The starting design was a 90-residue helical minibinder against the chaperone NapD from Rhodospirillales, possibly represented here by a single domain.

Target sequence: MGPEDIGELHIASLLVQRDPGQAGMVRDGLAGVPGAELQIEEGAKAIVTVEGASAGDIAEALTRIQLLPGVMSAVMVFHHQEAGEPDGGAERGVP

Starting binder: SSKSEEELFEELLEEIRKILPKDPELFKLFEKVVPIVFKKYKSGASIEKIEKIAKTLVRVVFKLNGEDEEDEELINRVFSLFERFLEELQ

In silico complex, binder last:
Amino acid sequence: MGPEDIGELHIASLLVQRDPGQAGMVRDGLAGVPGAELQIEEGAKAIVTVEGASAGDIAEALTRIQLLPGVMSAVMVFHHQEAGEPDGGAERGVP
Amino acid sequence: SSKSEEELFEELLEEIRKILPKDPELFKLFEKVVPIVFKKYKSGASIEKIEKIAKTLVRVVFKLNGEDEEDEELINRVFSLFERFLEELQ
């Protein structure tokens, strides 16, 4: 990921559900997911942000998080933006 | 020294409190969100990245508090507060 980035900047929030007794294990697993950062923990829920260079990076992170030991479920809250079109690989002029 | 980053942080929280409904649990969530955004600023992230982080956190906070589409007006007002205060930090 470049400093000025020729690619795209993607950031998403995930709502993660996990047993509170597994919070430490999930936290350790999240540290191994590139671009993921645990932001808020509240009971059985946690808010995690994920950043990446493409929508594909976000999707991979979500899948990895869903598969982490201790995670019961993870769903994405994704902010849709026009500048966030898939991979910027679209040729100009696609609305 | 005067108008420190901490003072701007406190002002942002106060402005948010003024426009939120009287909901202490919602405000508690913003007491967590604002420091996260400020930490990203202090780490040198671009304003664009900080704004994206703030917006996605604001939206999920409203969803977590049980608010969905009916709070779009409020969400946009909170977005505007973050934009204003980020401009003041520059």
């Amino acid at each position: 990921m470049g400093p000025e980035d020729i690619g795209e900047l993607h950031i998403a929030s995930l709502l993660v559900q996990r047993d509170p007794g597994q919070a430490g294990m999930v936290r350790d697993g999240l540290a191994g997911v590139p671009g993921a950062e645990l932001q808020i923990e509240e009971g059985a829920k946690a808010i995690v942000t994920v950043e990446g260079a493409s929508a594909g990076d976000i999707a991979e992170a979500l899948t990895r998080i869903q598969l982490l030991p201790g995670v019961m479920s993870a769903v994405m809250v994704f902010h849709h933006q026009e500048a966030g079109e898939p991979d910027g690989g679209a040729e100009r002029g696609v609305p | 020294s005067s108008k420190s980053e901490e003072e701007l942080f406190e002002e942002l929280l106060e402005e948010i409190r003024k426009i939120l409904p009287k909901d202490p649990e919602l405000f508690k969530l913003f007491e967590k969100v604002v420091p996260i955004v400020f930490k990203k600023y202090k780490s040198g992230a671009s304003i664009e990245k900080i704004e994206k982080i703030a917006k996605t956190l604001v939206r999920v906070v409203f969803k977590l508090n049980g608010e969905d589409e009916e709070d779009e007006e409020l969400i946009n007002r909170v977005f505007s507060l973050f934009e204003r205060f980020l401009e003041e930090l520059q």

Nothing was measured in a laboratory: every structure and every effect came from computational prediction.

The binder laid two helices across the target's strands. On helix 2, Lys32 and Ile36 met target Ile40, Ile36 also touched target Gln39, and Lys40 formed a salt bridge with target Glu37. Helix 3 ran from Lys49, beside target Leu9 and Glu51, through Thr56 and Val60 over target Ser13, to Leu64 against target Lys45. Each step modified the reference, meaning the best design so far.

## Step 1: Lys49Glu/Leu57Ser

Per the model, Lys49Glu/Leu57Ser probably impaired recognition of the target severely. Lys49 had paired with target Glu51, and Leu57 had rested against target Gln39 and Thr49. The variant could not be placed reliably. Charge repulsion and lost hydrophobic surface were both plausible causes, and the starting design remained the reference.

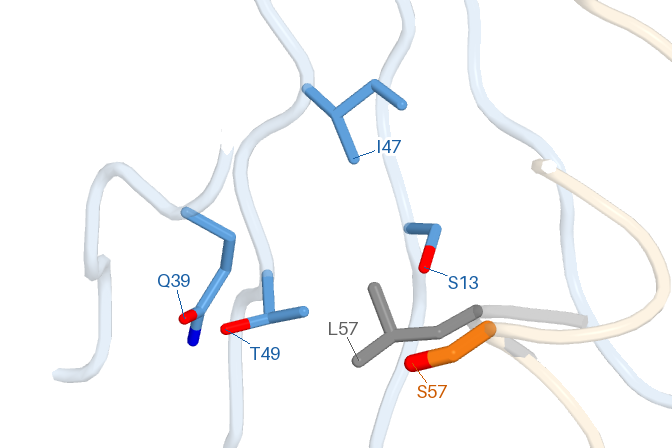
Leu57Ser is overlaid on the earlier pose near target Gln39 and Thr49, with the old side chain gray, the new one orange and target residues blue. Throughout, dashed lines are the polar contacts of just the one model drawn; the text goes by what most predictions agree on, which may be fewer bonds.

## Step 2: Val60Arg

After Val60Arg, predicted affinity for the target was lower. Valine had sat among target Ser13, Ile47 and Val77, whereas the arginine variant found no dependable binding position. A long, charged side chain probably fitted poorly on this largely nonpolar patch.

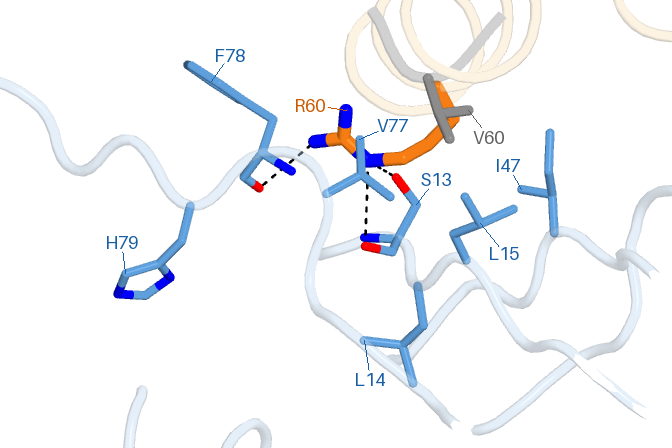
Val60Arg is shown with target Ser13, Ile47 and Val77.

## Step 3: Arg59Leu/Val60Ile

It seemed that Arg59Leu/Val60Ile left computed affinity about where it was. Leu59 reached target Phe78, where arginine had made no lasting contact, and Ile60 kept valine's partners. Elsewhere, gains may have offset losses: Lys32 acquired a hydrogen bond to the target backbone, while Lys52 and Thr56 each gave one up. Neither substitution was kept.

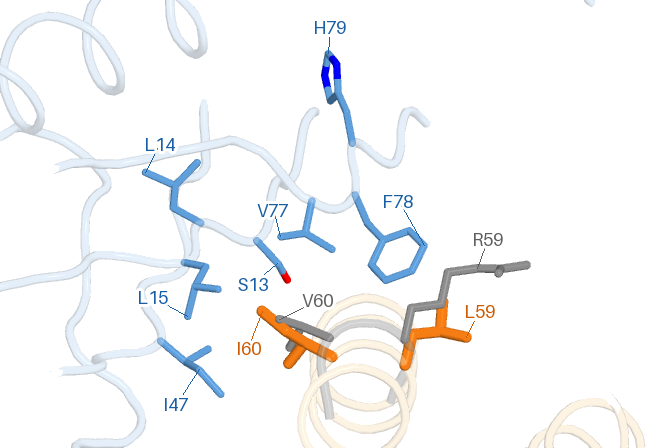
Arg59Leu/Val60Ile is shown with target Ser13, Ile47, Val77 and Phe78.

## Step 4: Ile36Tyr

With Ile36Tyr on the binder, modelled affinity decreased relative to the reference. Isoleucine had lain against target Gln39 and Ile40, but with tyrosine the binder's placement became uncertain. The ring may have been the wrong shape for the space between helix and strand.

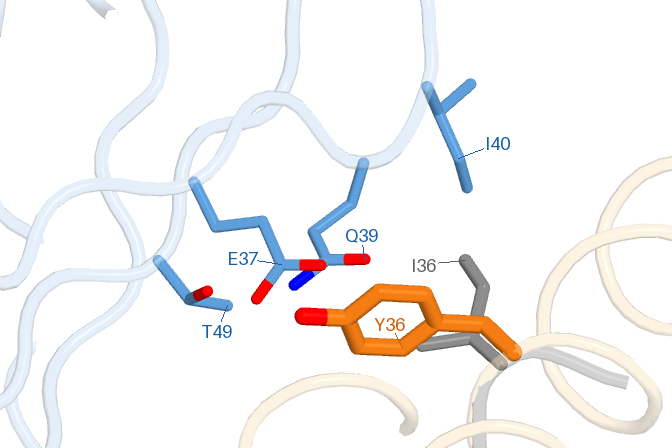
Ile36Tyr is overlaid on the earlier pose beside target Gln39 and Ile40.

## Step 5: Thr56Val/Arg59His

Predicted binding strength for Thr56Val/Arg59His seemed higher than for the reference. Thr56 had hydrogen-bonded to target Ser13. Valine, similar in shape but with a methyl replacing the hydroxyl, bonded to that serine through its backbone and extended its contacts to target Ile11, Ala12 and Phe78. His59 and Lys55 also settled against target Phe78. Better nonpolar packing was a likely explanation, although neither substitution was tested alone. Both were carried forward.

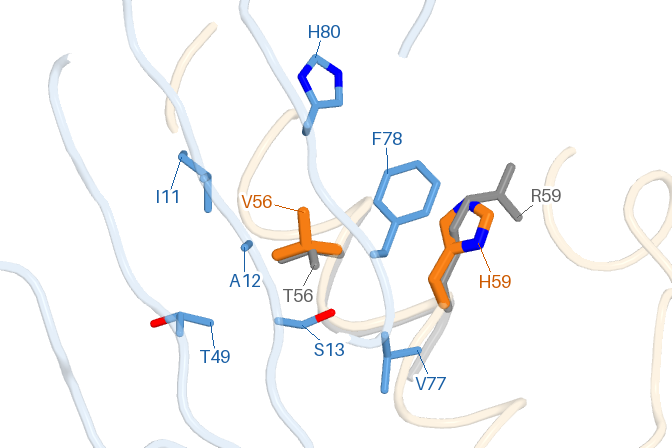
Thr56Val/Arg59His is shown with target Ile11, Ala12, Ser13 and Phe78.

## Step 6: Ile36Ser/Lys55Met

According to the model, Ile36Ser/Lys55Met probably weakened recognition. Ser36 exchanged packing against target Gln39 and Ile40 for a hydrogen bond to the backbone of that glutamine. Met55 stayed against target His80 but lost target Phe78. Either loss could have mattered, and the pair was dropped.

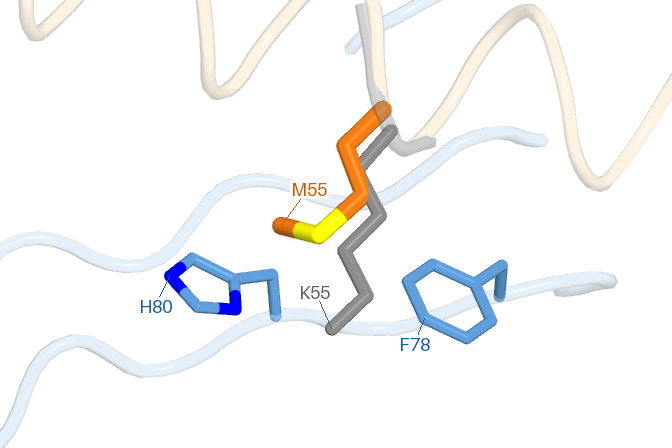
Lys55Met is shown with target Phe78 and His80.

## Step 7: Val60Leu

Following Val60Leu, expected affinity was lower. Leucine touched target Ser13, Ile47 and Val77 just as valine had, so those contacts did not explain the decline. Its size and different branching may have shifted the helix, consistent with Lys55 losing touch with target His80.

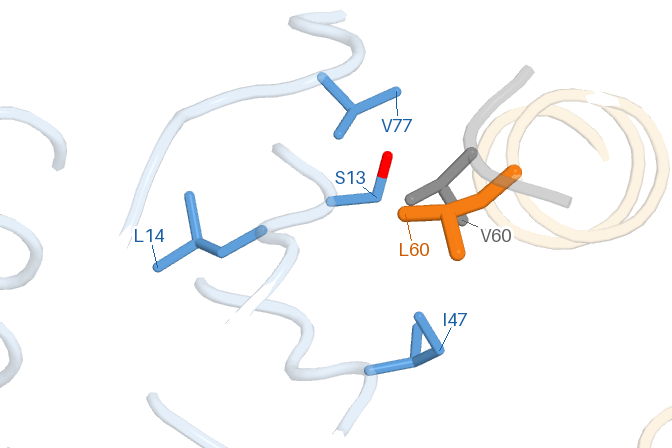
Val60Leu is shown with target Ser13, Ile47 and Val77.

## Step 8: Leu57Asn/Leu64Gln

Leu57Asn/Leu64Gln appeared to leave predicted affinity far lower. In the reference, Leu57 met target Gln39, and Leu64 met target Lys45 and Ile47. With both turned into polar amides, no trustworthy complex emerged. Amides are costly to bury without hydrogen-bond partners, so at least one position probably needed a hydrophobic side chain.

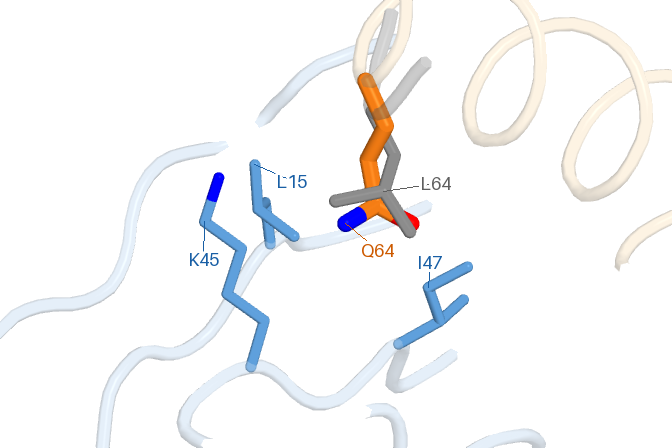
Leu64Gln is overlaid on the earlier pose near target Leu15, Lys45 and Ile47.

## Step 9: Lys52Ala

With Lys52Ala on the binder, computed affinity increased greatly over the reference. Lysine had touched target Ile11, His80 and Glu82, and alanine retained only the first two. No new contact accounted for the gain. Shortening the side chain may have relieved crowding or spared the cost of confining a flexible, charged group. This variant became the reference.

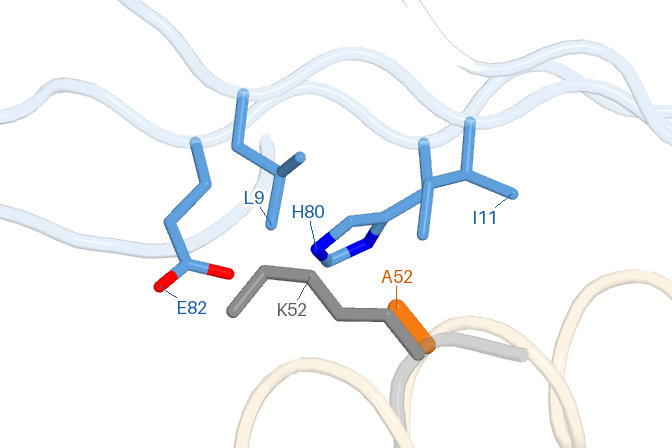
Lys52Ala is shown with target Ile11, His80 and Glu82.

## Step 10: Lys49Trp/Lys55Tyr

Modelled binding strength for Lys49Trp/Lys55Tyr seemed far lower than for the reference. Trp49 spread over target Leu9, His10 and Ile11, but replaced the salt bridge to target Glu51 with a hydrogen bond. Tyr55 stayed on target Phe78, while Val56 lost target Ala12. The missing charge or the bulk of either ring may have outweighed the broader contact.

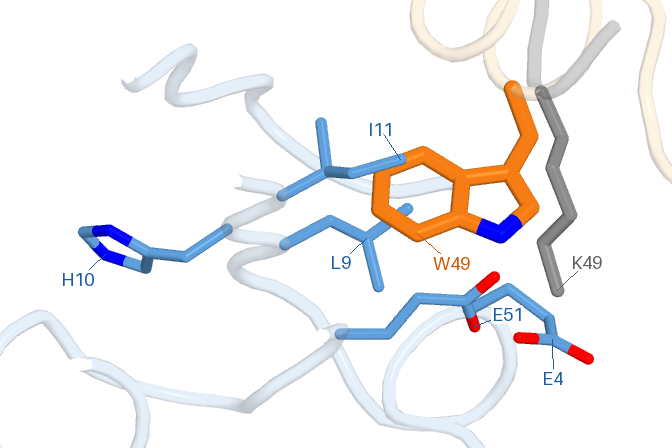
Lys49Trp is shown with target Leu9, His10, Ile11 and Glu51.

## Step 11: Lys55Arg/His59Tyr

Per the model, Lys55Arg/His59Tyr probably impaired recognition. Both positions touched target Phe78 before and after, leaving no clear explanation in the contacts. The reference kept Lys55 and His59.

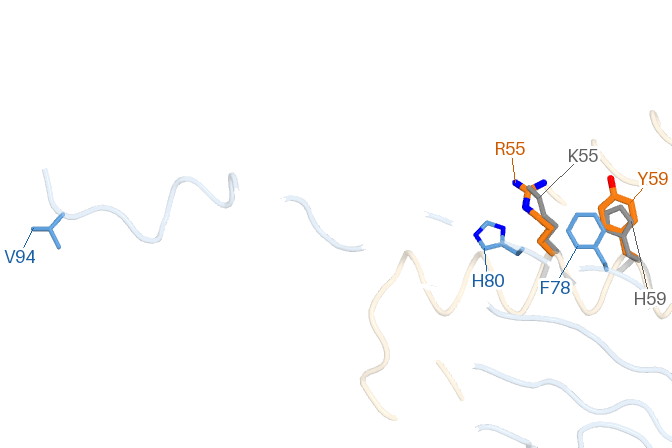
Lys55Arg/His59Tyr is shown with target Phe78 and His80.

## Step 12: Lys40Arg/Val56Gln

After Lys40Arg/Val56Gln, predicted affinity was much lower. Arg40 kept the salt bridge to target Glu37 and added one to target Glu51. Gln56 hydrogen-bonded to target Ile11 and Ser13 but gave up valine's packing against target Ala12, Ser13 and Phe78. The added polar bonds perhaps could not replace a close fit at position 56, though Arg40 may also have contributed.

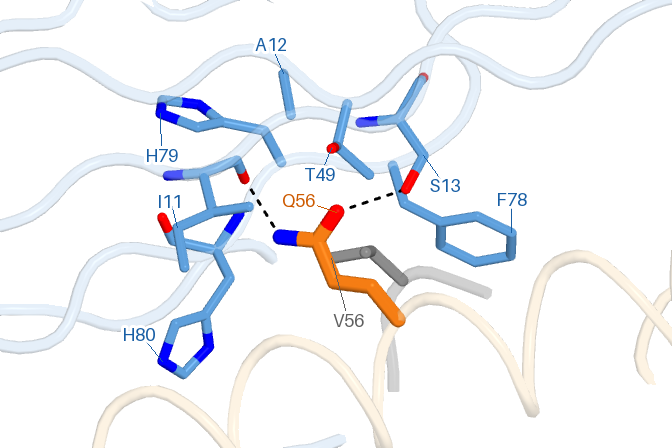
Val56Gln is shown with target Ile11, Ala12, Ser13 and His80.

## Step 13: His59Ala/Lys63Arg

It seemed that His59Ala/Lys63Arg left computed affinity lower. Ala59 still touched target Phe78, and Arg63 still touched target Val77. Alanine may have covered less of the aromatic ring than histidine had, but the unchanged partners left the cause open.

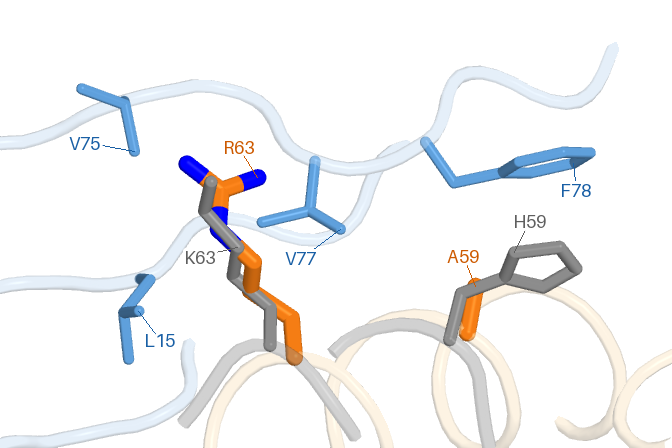
His59Ala/Lys63Arg is shown with target Val77 and Phe78.

## Step 14: Val56Leu

With Val56Leu on the binder, expected affinity fell sharply relative to the reference. Leucine retained valine's neighbours and added target His79, but its backbone no longer hydrogen-bonded to target Ser13. The longer side chain probably held the helix away from the strand, suggesting that hydrophobicity alone was not enough here.

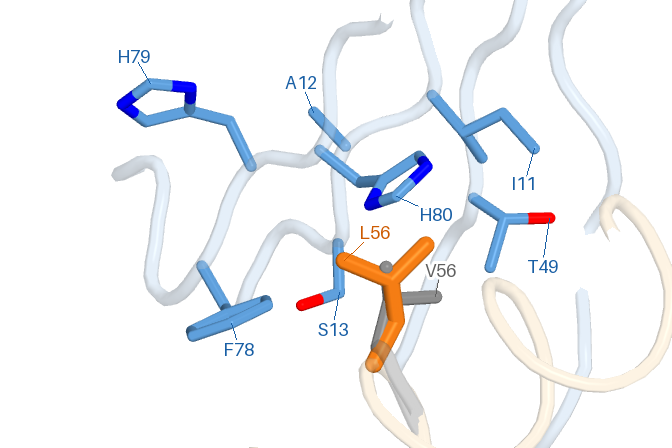
Val56Leu is shown with target Ile11, Ser13, Phe78 and His79.

## Step 15: Lys55Glu/Val60Ala

Predicted binding strength for Lys55Glu/Val60Ala seemed higher than for the reference. Glu55 remained against target Phe78 and gained a hydrogen bond to target His80. Ala60 kept only target Ile47 among valine's partners, while on helix 2 Leu29 reached target Glu42 and Lys32 bonded to the backbone of target Glu41. The new bond from Glu55, closer seating allowed by alanine, or both could have helped. The pair was carried forward.

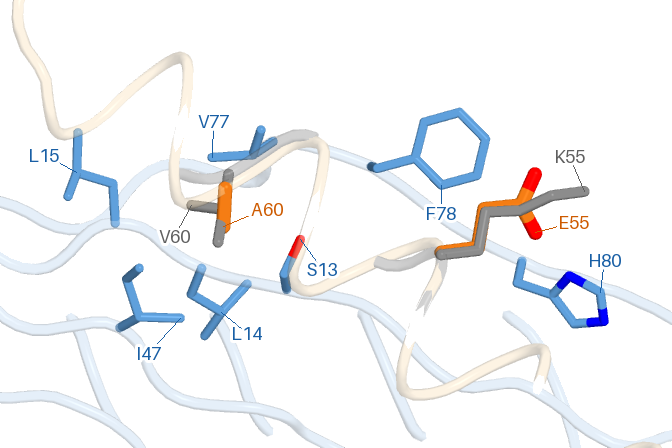
Lys55Glu/Val60Ala is shown with target Ile47, Phe78 and His80.

## Step 16: Ile16Leu/Leu64Met

In the model, Ile16Leu/Leu64Met probably left recognition intact. Binder position 16, on helix 1, made no persistent target contact with either side chain. Met64 preserved leucine's contacts with target Leu15, Glu42, Lys45 and Ile47 and added target Ile40 and Ala46. Methionine appeared to be tolerated, but the pair offered no clear advantage and was not kept.

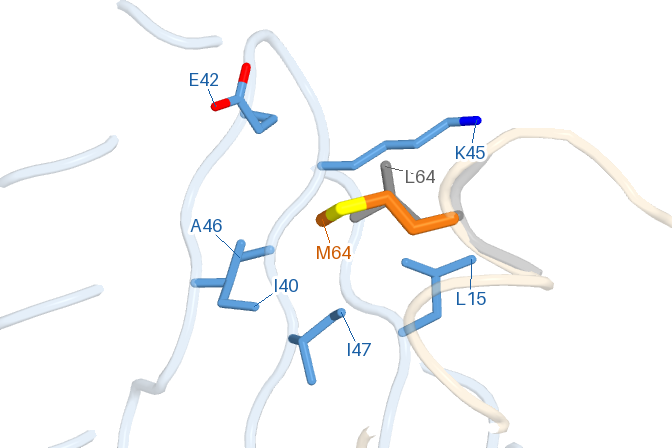
Leu64Met is shown with target Leu15, Ile40, Lys45 and Ile47.

## The resulting design and the target's preferences

The best design came from step 15. It carried Lys52Ala/Lys55Glu/Thr56Val/Arg59His/Val60Ala and was predicted to bind far better than the start, with a confidently modelled interface.

Final binder: SSKSEEELFEELLEEIRKILPKDPELFKLFEKVVPIVFKKYKSGASIEKIEAIAEVLVHAVFKLNGEDEEDEELINRVFSLFERFLEELQ

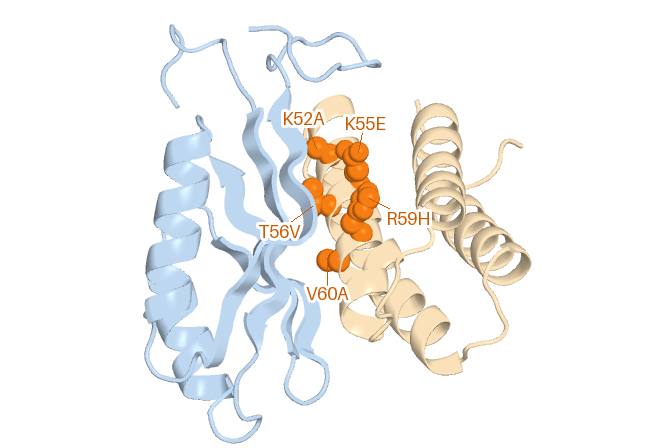
The final complex shows the target in pale blue and the binder in pale orange, with side chains that differ from the start as orange spheres.

The predictions favored compact side chains along the centre of binder helix 3: alanine at 52 against target His80, valine at 56 over target Ile11 to Ser13, and alanine at 60 against target Ile47. Of these gains, only Lys52Ala was isolated. Around this centre they favored hydrophobic support from Ile36 and Leu57 near target Gln39, and leucine or methionine at 64 near target Leu15 and Ile47.

At the edges, the favored design placed Glu55 and His59 against target Phe78, with Glu55 also bonding to target His80. Binder Lys28 and Lys32 paired with target Glu42, binder Lys40 with target Glu37, and binder Lys49 with target Glu51.

The predictions argued against lysine at binder position 52, leucine at 56 or 60, arginine at 60 and tyrosine at 36. Paired substitutions also cautioned against polar replacements at 36, 57 or 64, glutamine at 56, and removing the positive charge at 49. Overall, they favored a close fit against the strands over larger side chains that merely reached more of the target.